# Changing a minibinder against a nucleotidyltransferase domain-containing protein

The starting design is a 69-residue minibinder built from strands and loops, and it has no well-defined position on its target, a nucleotidyltransferase domain-containing protein from candidate phyla bacteria. All structures and outcomes here are computed predictions, untested by experiment.

Target sequence: MPSYKEIRERLTPLFDRRGEVIAAYLFGSAAGGHLHTESDVDIALLVDQEGYEKLDRAEPYGYKAGMIAELVRTLETDKVDLVLLHQAPPLLANEVISKGKLLFSRDEKARHEFEVSAKLRYLDTKPLREIKRRYLYERTKRGEFSKVKGAW

Starting design: MRIRIKIVEKPYRYSLYYHRERGRRFLYVGDEFTVDRIEPYGKHYMLYSKDENVILPWVPKRWVEIIEQ

Here is the predicted structure of the unmutated complex.
Amino acid sequence: MPSYKEIRERLTPLFDRRGEVIAAYLFGSAAGGHLHTESDVDIALLVDQEGYEKLDRAEPYGYKAGMIAELVRTLETDKVDLVLLHQAPPLLANEVISKGKLLFSRDEKARHEFEVSAKLRYLDTKPLREIKRRYLYERTKRGEFSKVKGAW
Amino acid sequence: MRIRIKIVEKPYRYSLYYHRERGRRFLYVGDEFTVDRIEPYGKHYMLYSKDENVILPWVPKRWVEIIEQ
Repeated sequence: MPSYKEIRERLTPLFDRRGEVIAAYLFGSAAGGHLHTESDVDIALLVDQEGYEKLDRAEPYGYKAGMIAELVRTLETDKVDLVLLHQAPPLLANEVISKGKLLFSRDEKARHEFEVSAKLRYLDTKPLREIKRRYLYERTKRGEFSKVKGAW
Repeated sequence: MRIRIKIVEKPYRYSLYYHRERGRRFLYVGDEFTVDRIEPYGKHYMLYSKDENVILPWVPKRWVEIIEQ
């Protein structure tokens, strides 16, 4: 199984010639260094939206399938999975930026801006749900004296 | 150019192909595709079908039989 350094070295030329790729990350078990022969190479891409849309329309198979084919060819394995970060839910995007390893960056400013945005989206959804649950629990324990619905 | 192919052998491990709309799909013995682009790489093919909107990445050559039409 290829190491992080080998993956980075093999994929850098591919990403360099693909102008729509702003940044790429290795995540999942491969990023943690716990590779097994059965493990997938999990790649996440931050792509320029305009470039993505043009390529997706031009490719009969779509952007994602085309890029998977390039990754498979370059890594010489079909055990590859691809996530497009603009389509990823907040939990997954935060996992990639917090636990993943950077493979490629074309634009550090854009990458940093994306990472800040992804972290904020993740934090906004998680703490609010937990706070709402605790608030409802505490009101229930205090009993019936507070029967006002929608404390807005 | 279009060539019809059939999957005639596969190891006990599953393999995948990629469809534009349906994503990752399992590849089975007996599956047939009309391909318009074949790229050989050692013992493997990269197979492409714009008519069926699929890519069959990294398929061992021994799994593929060309069907005459």

Each step changes binder residues in the best design so far and is judged against that design. Changes carry forward only when they improve on it.

## Step 1: R20V/R37F

Q: What happens when two binder arginines, Arg20 in a loop and Arg37 in strand 4, become hydrophobic?

A: The pair is computed to be unfavorable and is dropped. Valine and phenylalanine remove two positive charges, but neither design settles reliably on the target, so contacts cannot explain the result.

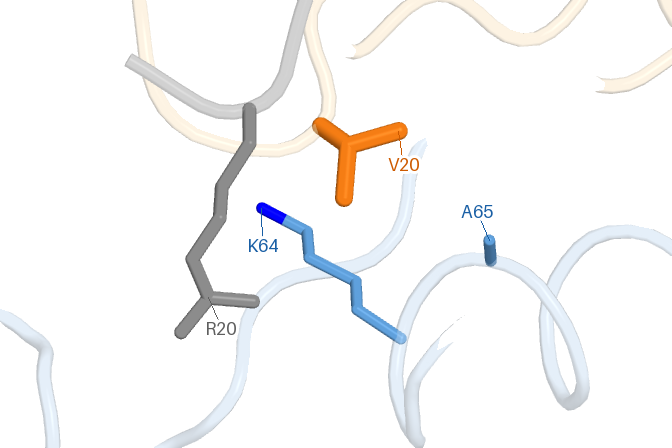
Overlay of R20V near target Lys64 and Ala65, with the old side chain gray, the new one orange and target residues blue. In every panel, a dashed line is a polar contact in that particular model; the description keeps to bonds found in a majority of the models.

## Step 2: R37F/N53Q

Q: How does Phe37 fare when paired with a longer amide at binder position 53, in strand 6?

A: This combination is expected to hurt. Glutamine keeps asparagine's hydrogen-bonding chemistry with extra reach, but the binder's placement stays uncertain, and neither change can be singled out.

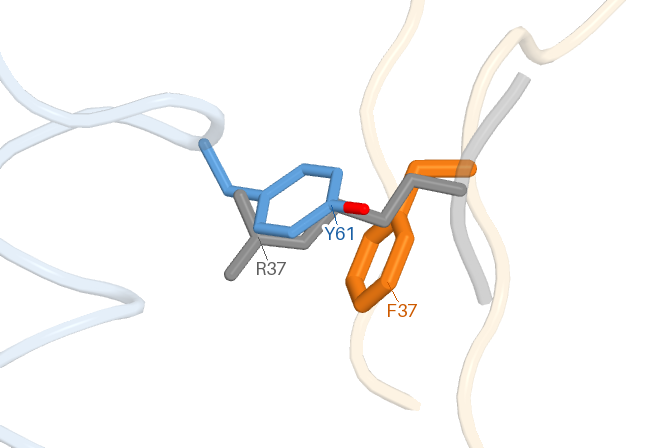
Overlay of R37F beside target Tyr61.

## Step 3: R20Y/K50V

Q: What if the binder's loop residues Arg20 and Lys50 become tyrosine and valine?

A: The changes are predicted to impair binding. Two flexible, positive side chains give way to a ring and a short hydrophobic branch, with no dependable interface to show why that matters.

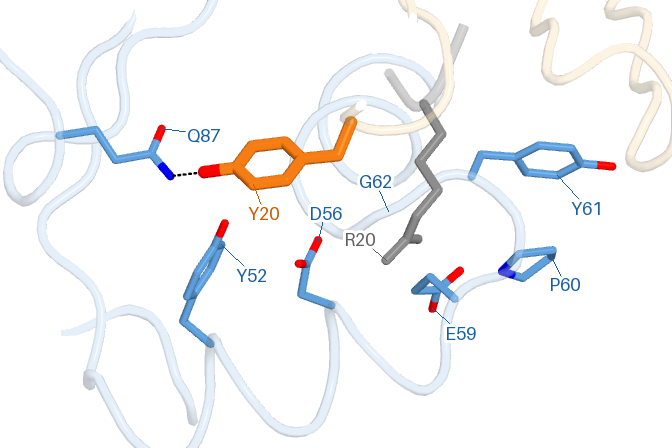
R20Y with target Tyr52, Asp56, Glu59, Pro60, Tyr61, Gly62 and Gln87.

## Step 4: R24A/Y41A

Q: What follows from trimming binder Arg24 in strand 3 and Tyr41 in strand 4 to alanine?

A: Trimming is predicted to be harmful. Methyl groups offer less surface and no hydrogen bonds, although no particular lost contact can be identified while the binder's position is unresolved.

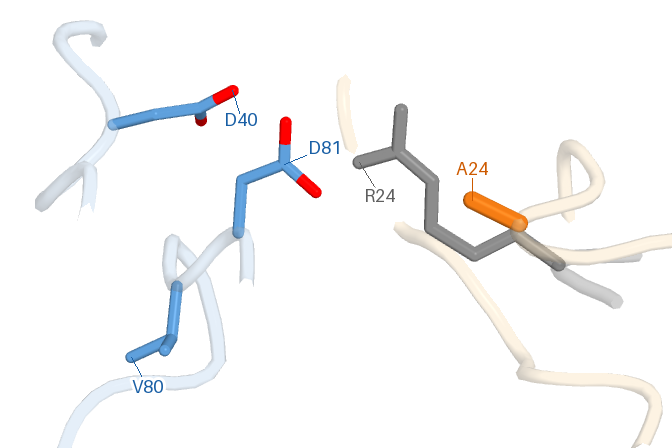
R24A with target Asp40, Val80 and Asp81.

## Step 5: Y41W/W58N

Q: Suppose the binder gains a tryptophan at position 41 while its loop residue Trp58 becomes asparagine. What is the effect?

A: The exchange is predicted to destabilize the complex. One aromatic side chain grows and another becomes small and polar. Neither design docks clearly enough to suggest a cause.

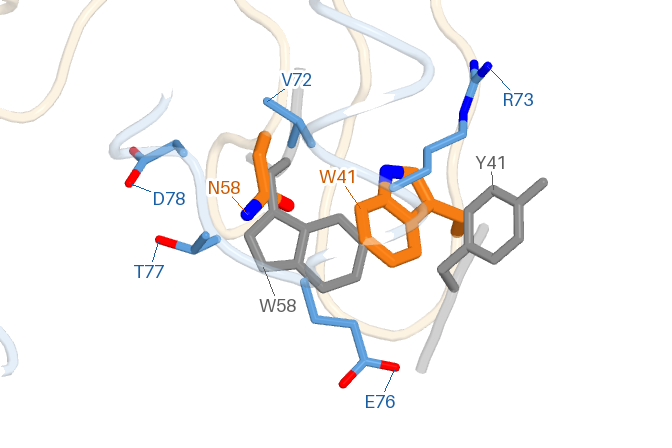
W58N and Y41W with target Val72, Arg73, Glu76, Thr77 and Asp78.

## Step 6: Y41V/K50E

Q: What does valine at binder position 41 do alongside a charge reversal at position 50?

A: The pair is predicted to be harmless, but brings no real gain and is not kept. Contacts can now be read: binder Glu50 rests against target Pro60, while Val41 finds no consistent partner. A more definite placement need not mean a better design.

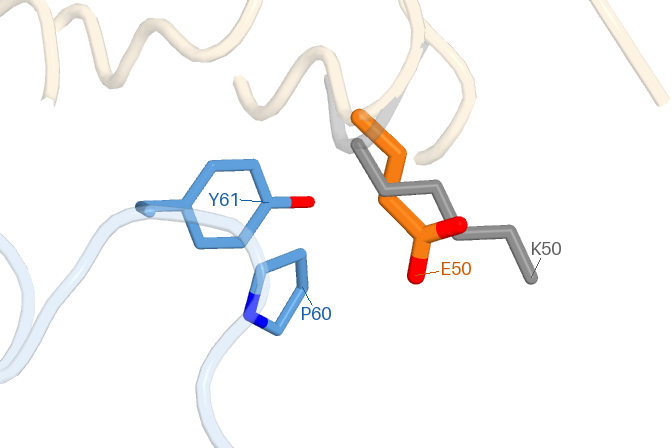
K50E beside target Pro60 and Tyr61.

## Step 7: R13W/S49W

Q: How does the binder respond to tryptophans in place of loop residue Arg13 and of Ser49 in strand 5?

A: Together they are expected to hurt. Large rings can bury much surface where there is room for them, but no reliable binding arrangement emerges here.

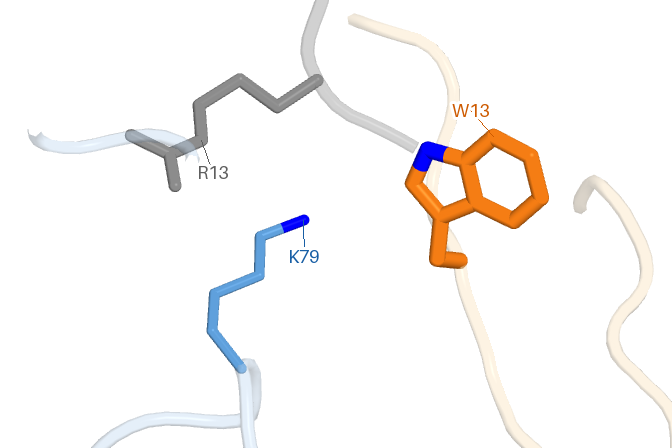
Overlay of R13W near target Lys79.

## Step 8: R37Y/E39I

Q: What if the binder's strand 4 trades Arg37 and Glu39 for tyrosine and isoleucine?

A: The trade is computed to be unfavorable. It makes the strand more hydrophobic without altering net charge, and leaves no trustworthy contacts to interpret.

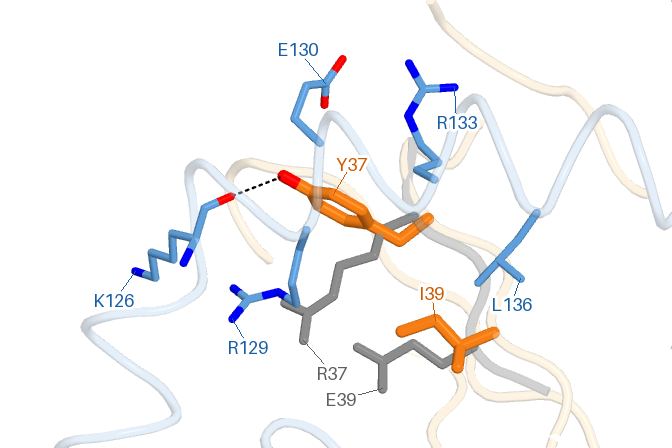
Overlay of R37Y and E39I with target Lys126, Arg129, Glu130, Arg133 and Leu136.

## Step 9: Y18V/D36V

Q: What comes of putting valine at binder positions 18 and 36, in strands 2 and 4?

A: The result is computed to be about neutral, so the starting design stays. Valine generally suits strands, but its reach is short. Binder Val18 only grazes target Tyr61 and Ala65, and Val36 just brushes that same tyrosine.

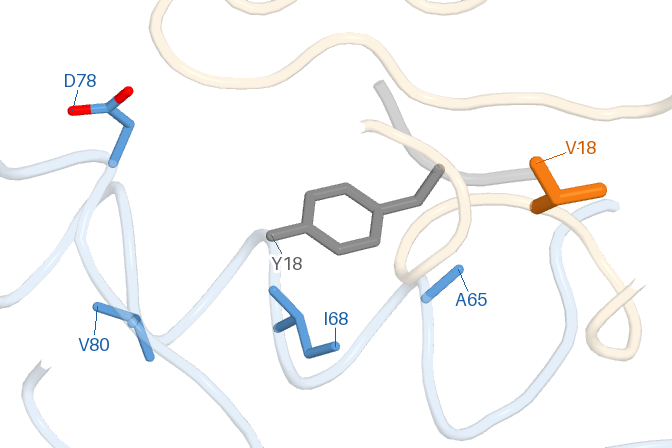
Y18V with target Ala65, Ile68, Asp78 and Val80.

## Step 10: N53R/W58L

Q: How does arginine at binder position 53 combine with leucine at position 58?

A: This pairing is predicted to impair binding. It adds a positive charge and removes a broad aromatic face. With the binder's location still in doubt, contacts offer no explanation.

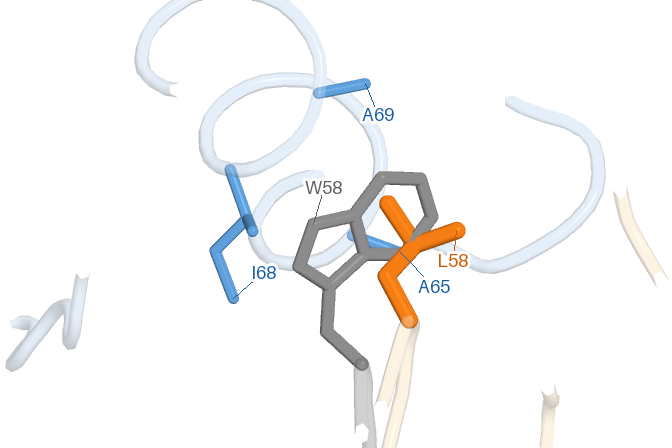
Overlay of W58L with target Ala65, Ile68 and Ala69.

## Step 11: N53R/V54L

Q: What if Arg53 comes with leucine in place of its strand 6 neighbor, Val54?

A: The changes are predicted to improve binding, and both carry forward. The binder takes up a defined position, with Arg53 lying against target Pro60 and hydrogen bonding to its backbone. Binder Leu54 makes only glancing contact with target Tyr61.

Arginine suits such a spot because its long stem can pack while its tip donates hydrogen bonds. Yet it is also present in step 10, so the gain probably depends on adding Leu54, keeping Trp58, or both.

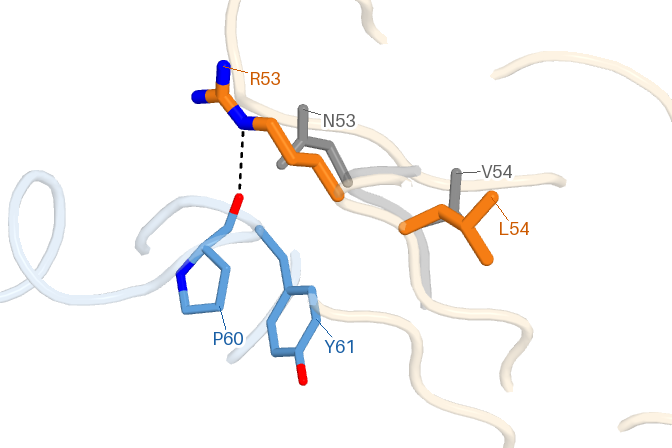
N53R and V54L beside target Pro60 and Tyr61.

## Step 12: K50F/L54D

Q: What happens when binder Lys50 becomes phenylalanine and Leu54 becomes aspartate?

A: The pair is predicted to destabilize the complex severely and is discarded. In the best design so far, Lys50 leans on target Pro60 and Leu54 skims target Tyr61; the variant has no clear placement. Removing a positive charge and adding a negative one may be costly near this target loop, which includes Glu59.

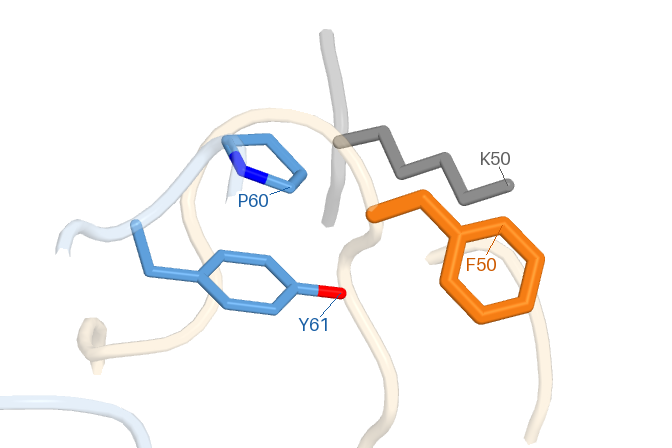
Overlay of K50F with target Pro60 and Tyr61.

## Step 13: L16R/R24W/W58Y

Q: What is the joint effect of arginine at binder position 16 in strand 2, tryptophan at 24 and tyrosine at 58?

A: The trio is computed to be strongly favorable and carries forward. Whereas Leu16 has no lasting partner, Arg16 forms a salt bridge with target Asp40 and hydrogen bonds to the backbone of target Asp78 and Val80. Arg24 scarcely reaches target Asp81, but Trp24 hydrogen bonds to it and packs against target Ile68. Tyr58 keeps tryptophan's packing with target Val72, Glu76 and Thr77, loses that with Asp78, and adds a hydrogen bond to the Glu76 backbone.

The binder also shifts. Its Tyr18 meets target Lys64, and its Arg20 hydrogen bonds to the backbone of target Pro60. Binder Arg37 no longer crowds the like charge of target Arg73, though Tyr41 loses its hydrogen bond there. The new contacts at 16 and 24 plausibly drive the gain, but no change is tested alone.

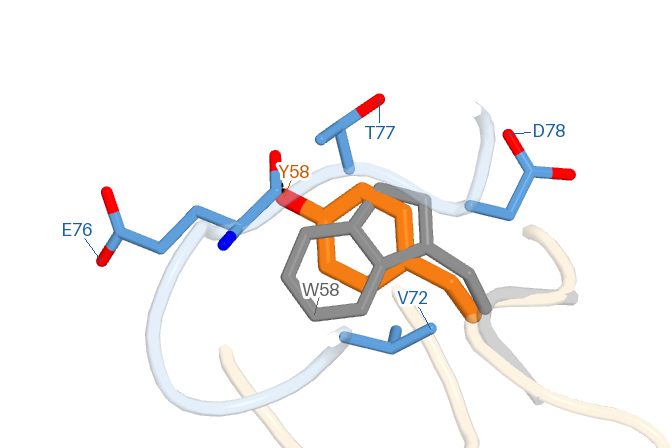
W58Y with target Val72, Glu76, Thr77 and Asp78.

## Step 14: Y41H/Y58W

Q: What if binder Tyr41 becomes histidine and position 58 returns to tryptophan?

A: These changes are expected to help greatly, and both are kept. His41 lies against target Arg73, as tyrosine does. Trp58 covers target Val72, Glu76 and Asp78, giving up the Thr77 contact and the backbone hydrogen bond. Elsewhere, binder Arg53 regains its packing with target Pro60, while binder Arg37 again approaches target Arg73. These modest differences do not readily explain so large a gain.

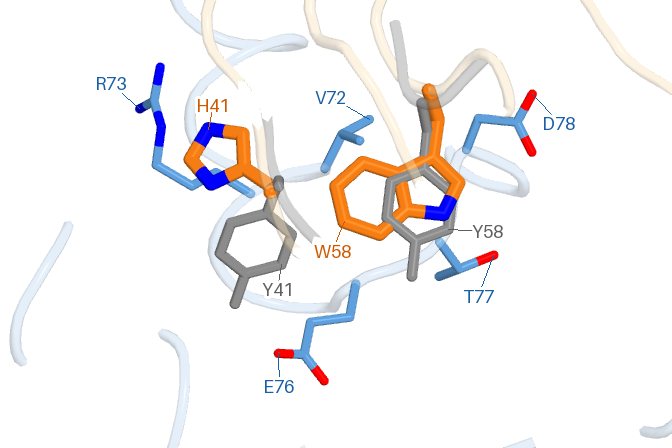
Y58W and Y41H with target Val72, Arg73, Glu76, Thr77 and Asp78.

## Step 15: R20H/Y48E

Q: How do histidine at binder position 20 and glutamate at 48, in strand 5, affect the complex?

A: They are predicted to be very harmful, and the binder loses its defined position. Before the change, Arg20 forms a salt bridge with target Asp56, hydrogen bonds to the backbone of Asp56 and Pro60, and lies along Tyr61 and Gly62. Binder Tyr48 packs against target Tyr61 and Ala69 and hydrogen bonds to Arg73. Histidine probably lacks the reach and charge for the first role, and glutamate the ring for the second.

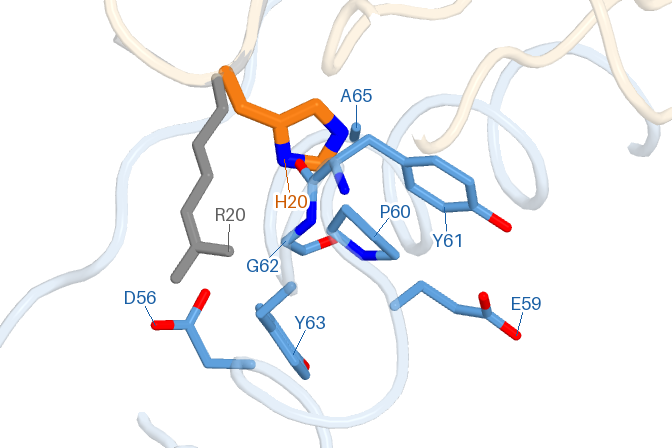
Overlay of R20H with target Asp56, Glu59, Pro60, Tyr61, Gly62, Tyr63 and Ala65.

## Step 16: K10L/W24R

Q: What results when the binder's loop residue Lys10 becomes leucine and Trp24 reverts to arginine?

A: The pair is computed to be highly unfavorable, leaving no reliable placement. Lys10 has no regular target partner, whereas Trp24 sits against target Ile68. Losing that packing is a plausible cause, although an indirect effect of Leu10 cannot be excluded.

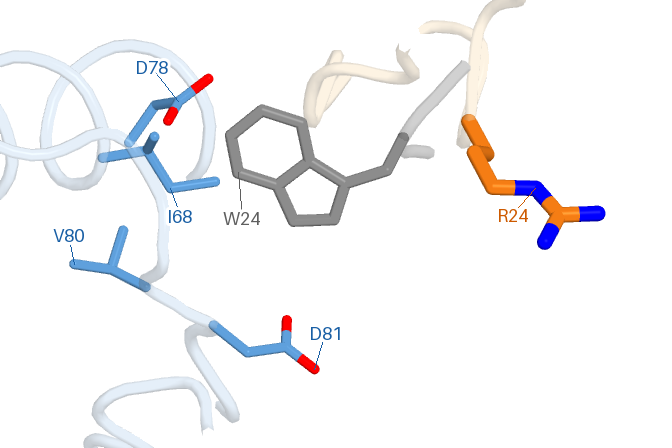
Overlay of W24R with target Ile68, Asp78, Val80 and Asp81.

## Step 17: R20T/H41Y/R53L

Q: What if binder Arg20 and Arg53 become threonine and leucine, with tyrosine restored at 41?

A: The set is predicted to impair binding sharply, and the interface becomes uncertain. Both arginines hydrogen bond to the backbone of target Pro60; threonine is probably too short to do so, and leucine's side chain has no donor. Replacing His41 beside target Arg73 may also contribute.

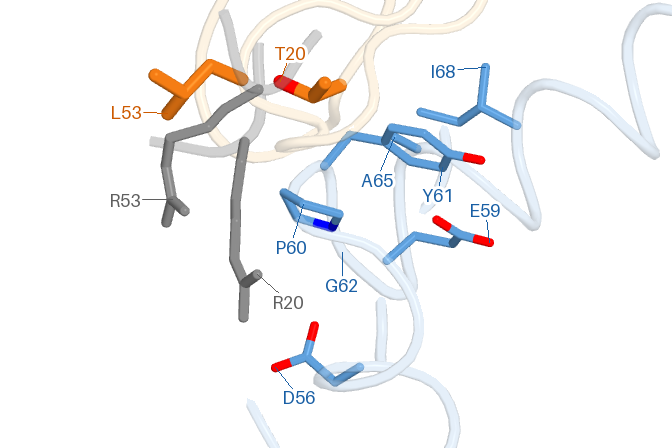
Overlay of R20T and R53L with target Asp56, Glu59, Pro60, Tyr61, Gly62, Ala65 and Ile68.

## Step 18: R16Y/P57L/W58N

Q: How does the binder fare with tyrosine at 16, plus leucine and asparagine at loop positions 57 and 58?

A: These changes are expected to hurt badly, and no clear docking survives. Tyrosine cannot reproduce Arg16's salt bridge with target Asp40. Binder Pro57 and Trp58 both rest on target Val72, so replacing them may loosen the loop and uncover that patch. Each change's share is unknown.

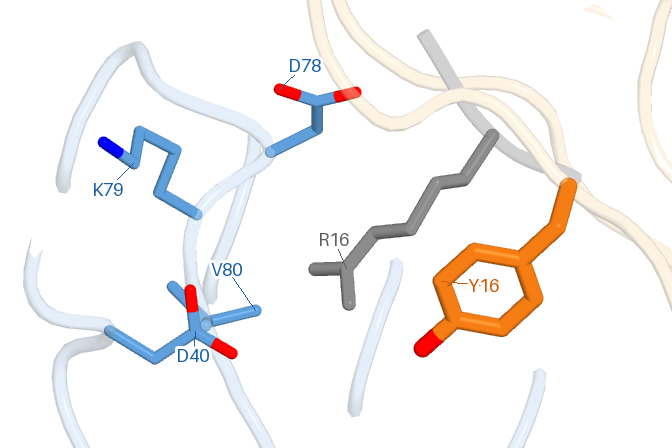
Overlay of R16Y with target Asp40, Asp78, Lys79 and Val80.

## Step 19: W24R/V35I

Q: What does arginine at binder position 24 do when paired with isoleucine at 35, in strand 4?

A: The pair is predicted to destabilize the complex and is not kept. Arg24 gains a salt bridge with target Asp81 but gives up tryptophan's packing against Ile68. Position 35 has no persistent target contact either way.

Binder Tyr18 trades packing with target Lys64 and Ala65 for a hydrogen bond to the Val80 backbone. Binder Met46 leaves target Arg73, while Arg20 adds contacts with target Asp56 and the Glu59 backbone. Together with step 16, this suggests that aromatic packing serves position 24 better than a charge pair.

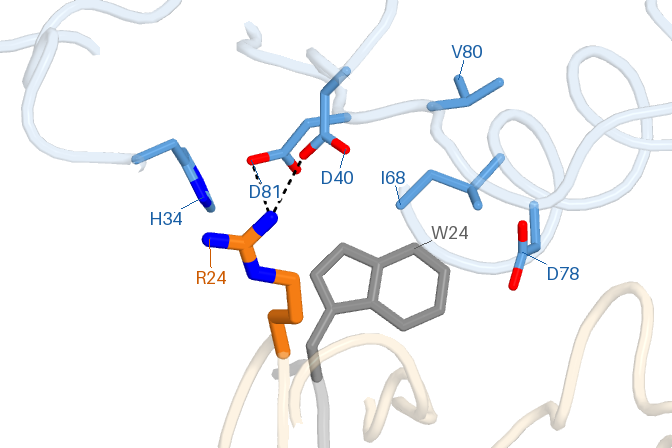
W24R with target His34, Asp40, Ile68, Asp78, Val80 and Asp81.

## The final design: L16R/R24W/Y41H/N53R/V54L

The best design overall comes from step 14 and combines steps 11, 13 and 14, with Trp58 back as it began. It is computed to be far more favorable than the start, with a confidently modelled interface.

Final design: MRIRIKIVEKPYRYSRYYHRERGWRFLYVGDEFTVDRIEPHGKHYMLYSKDERLILPWVPKRWVEIIEQ

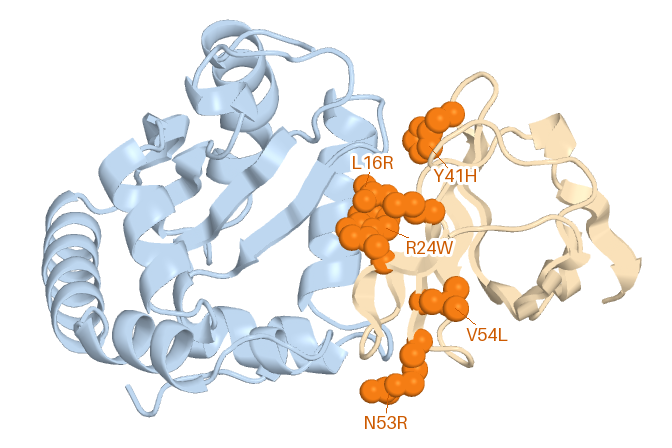
The final complex, with the target pale blue, the binder pale orange and side chains that differ from the start as orange spheres.

## What this target wants from a binder

The predictions favor long, positive side chains facing the target's acidic groups and exposed backbone. Binder Arg16 engages target Asp40 and the backbone of Asp78 and Val80, while binder Arg20, Lys50 and Arg53 gather around target Asp56, Glu59 and Pro60.

Along the target helix bearing Ala65, Ile68, Ala69 and Val72, they favor aromatic and hydrophobic cover, supplied by binder Tyr18, Trp24, Met46, Tyr48, Ile55, Pro57 and Trp58. Target Arg73 is met by a salt bridge from binder Glu39, packing from His41 and a hydrogen bond from Tyr48.

Because the changes come in groups, preferences at single positions remain inferences. On that footing, the predictions argue against replacing the binder's arginines at 16, 20 and 53, placing acids at 48 or 54, shrinking position 58 to a nonaromatic residue, or exchanging Trp24's packing for a salt bridge.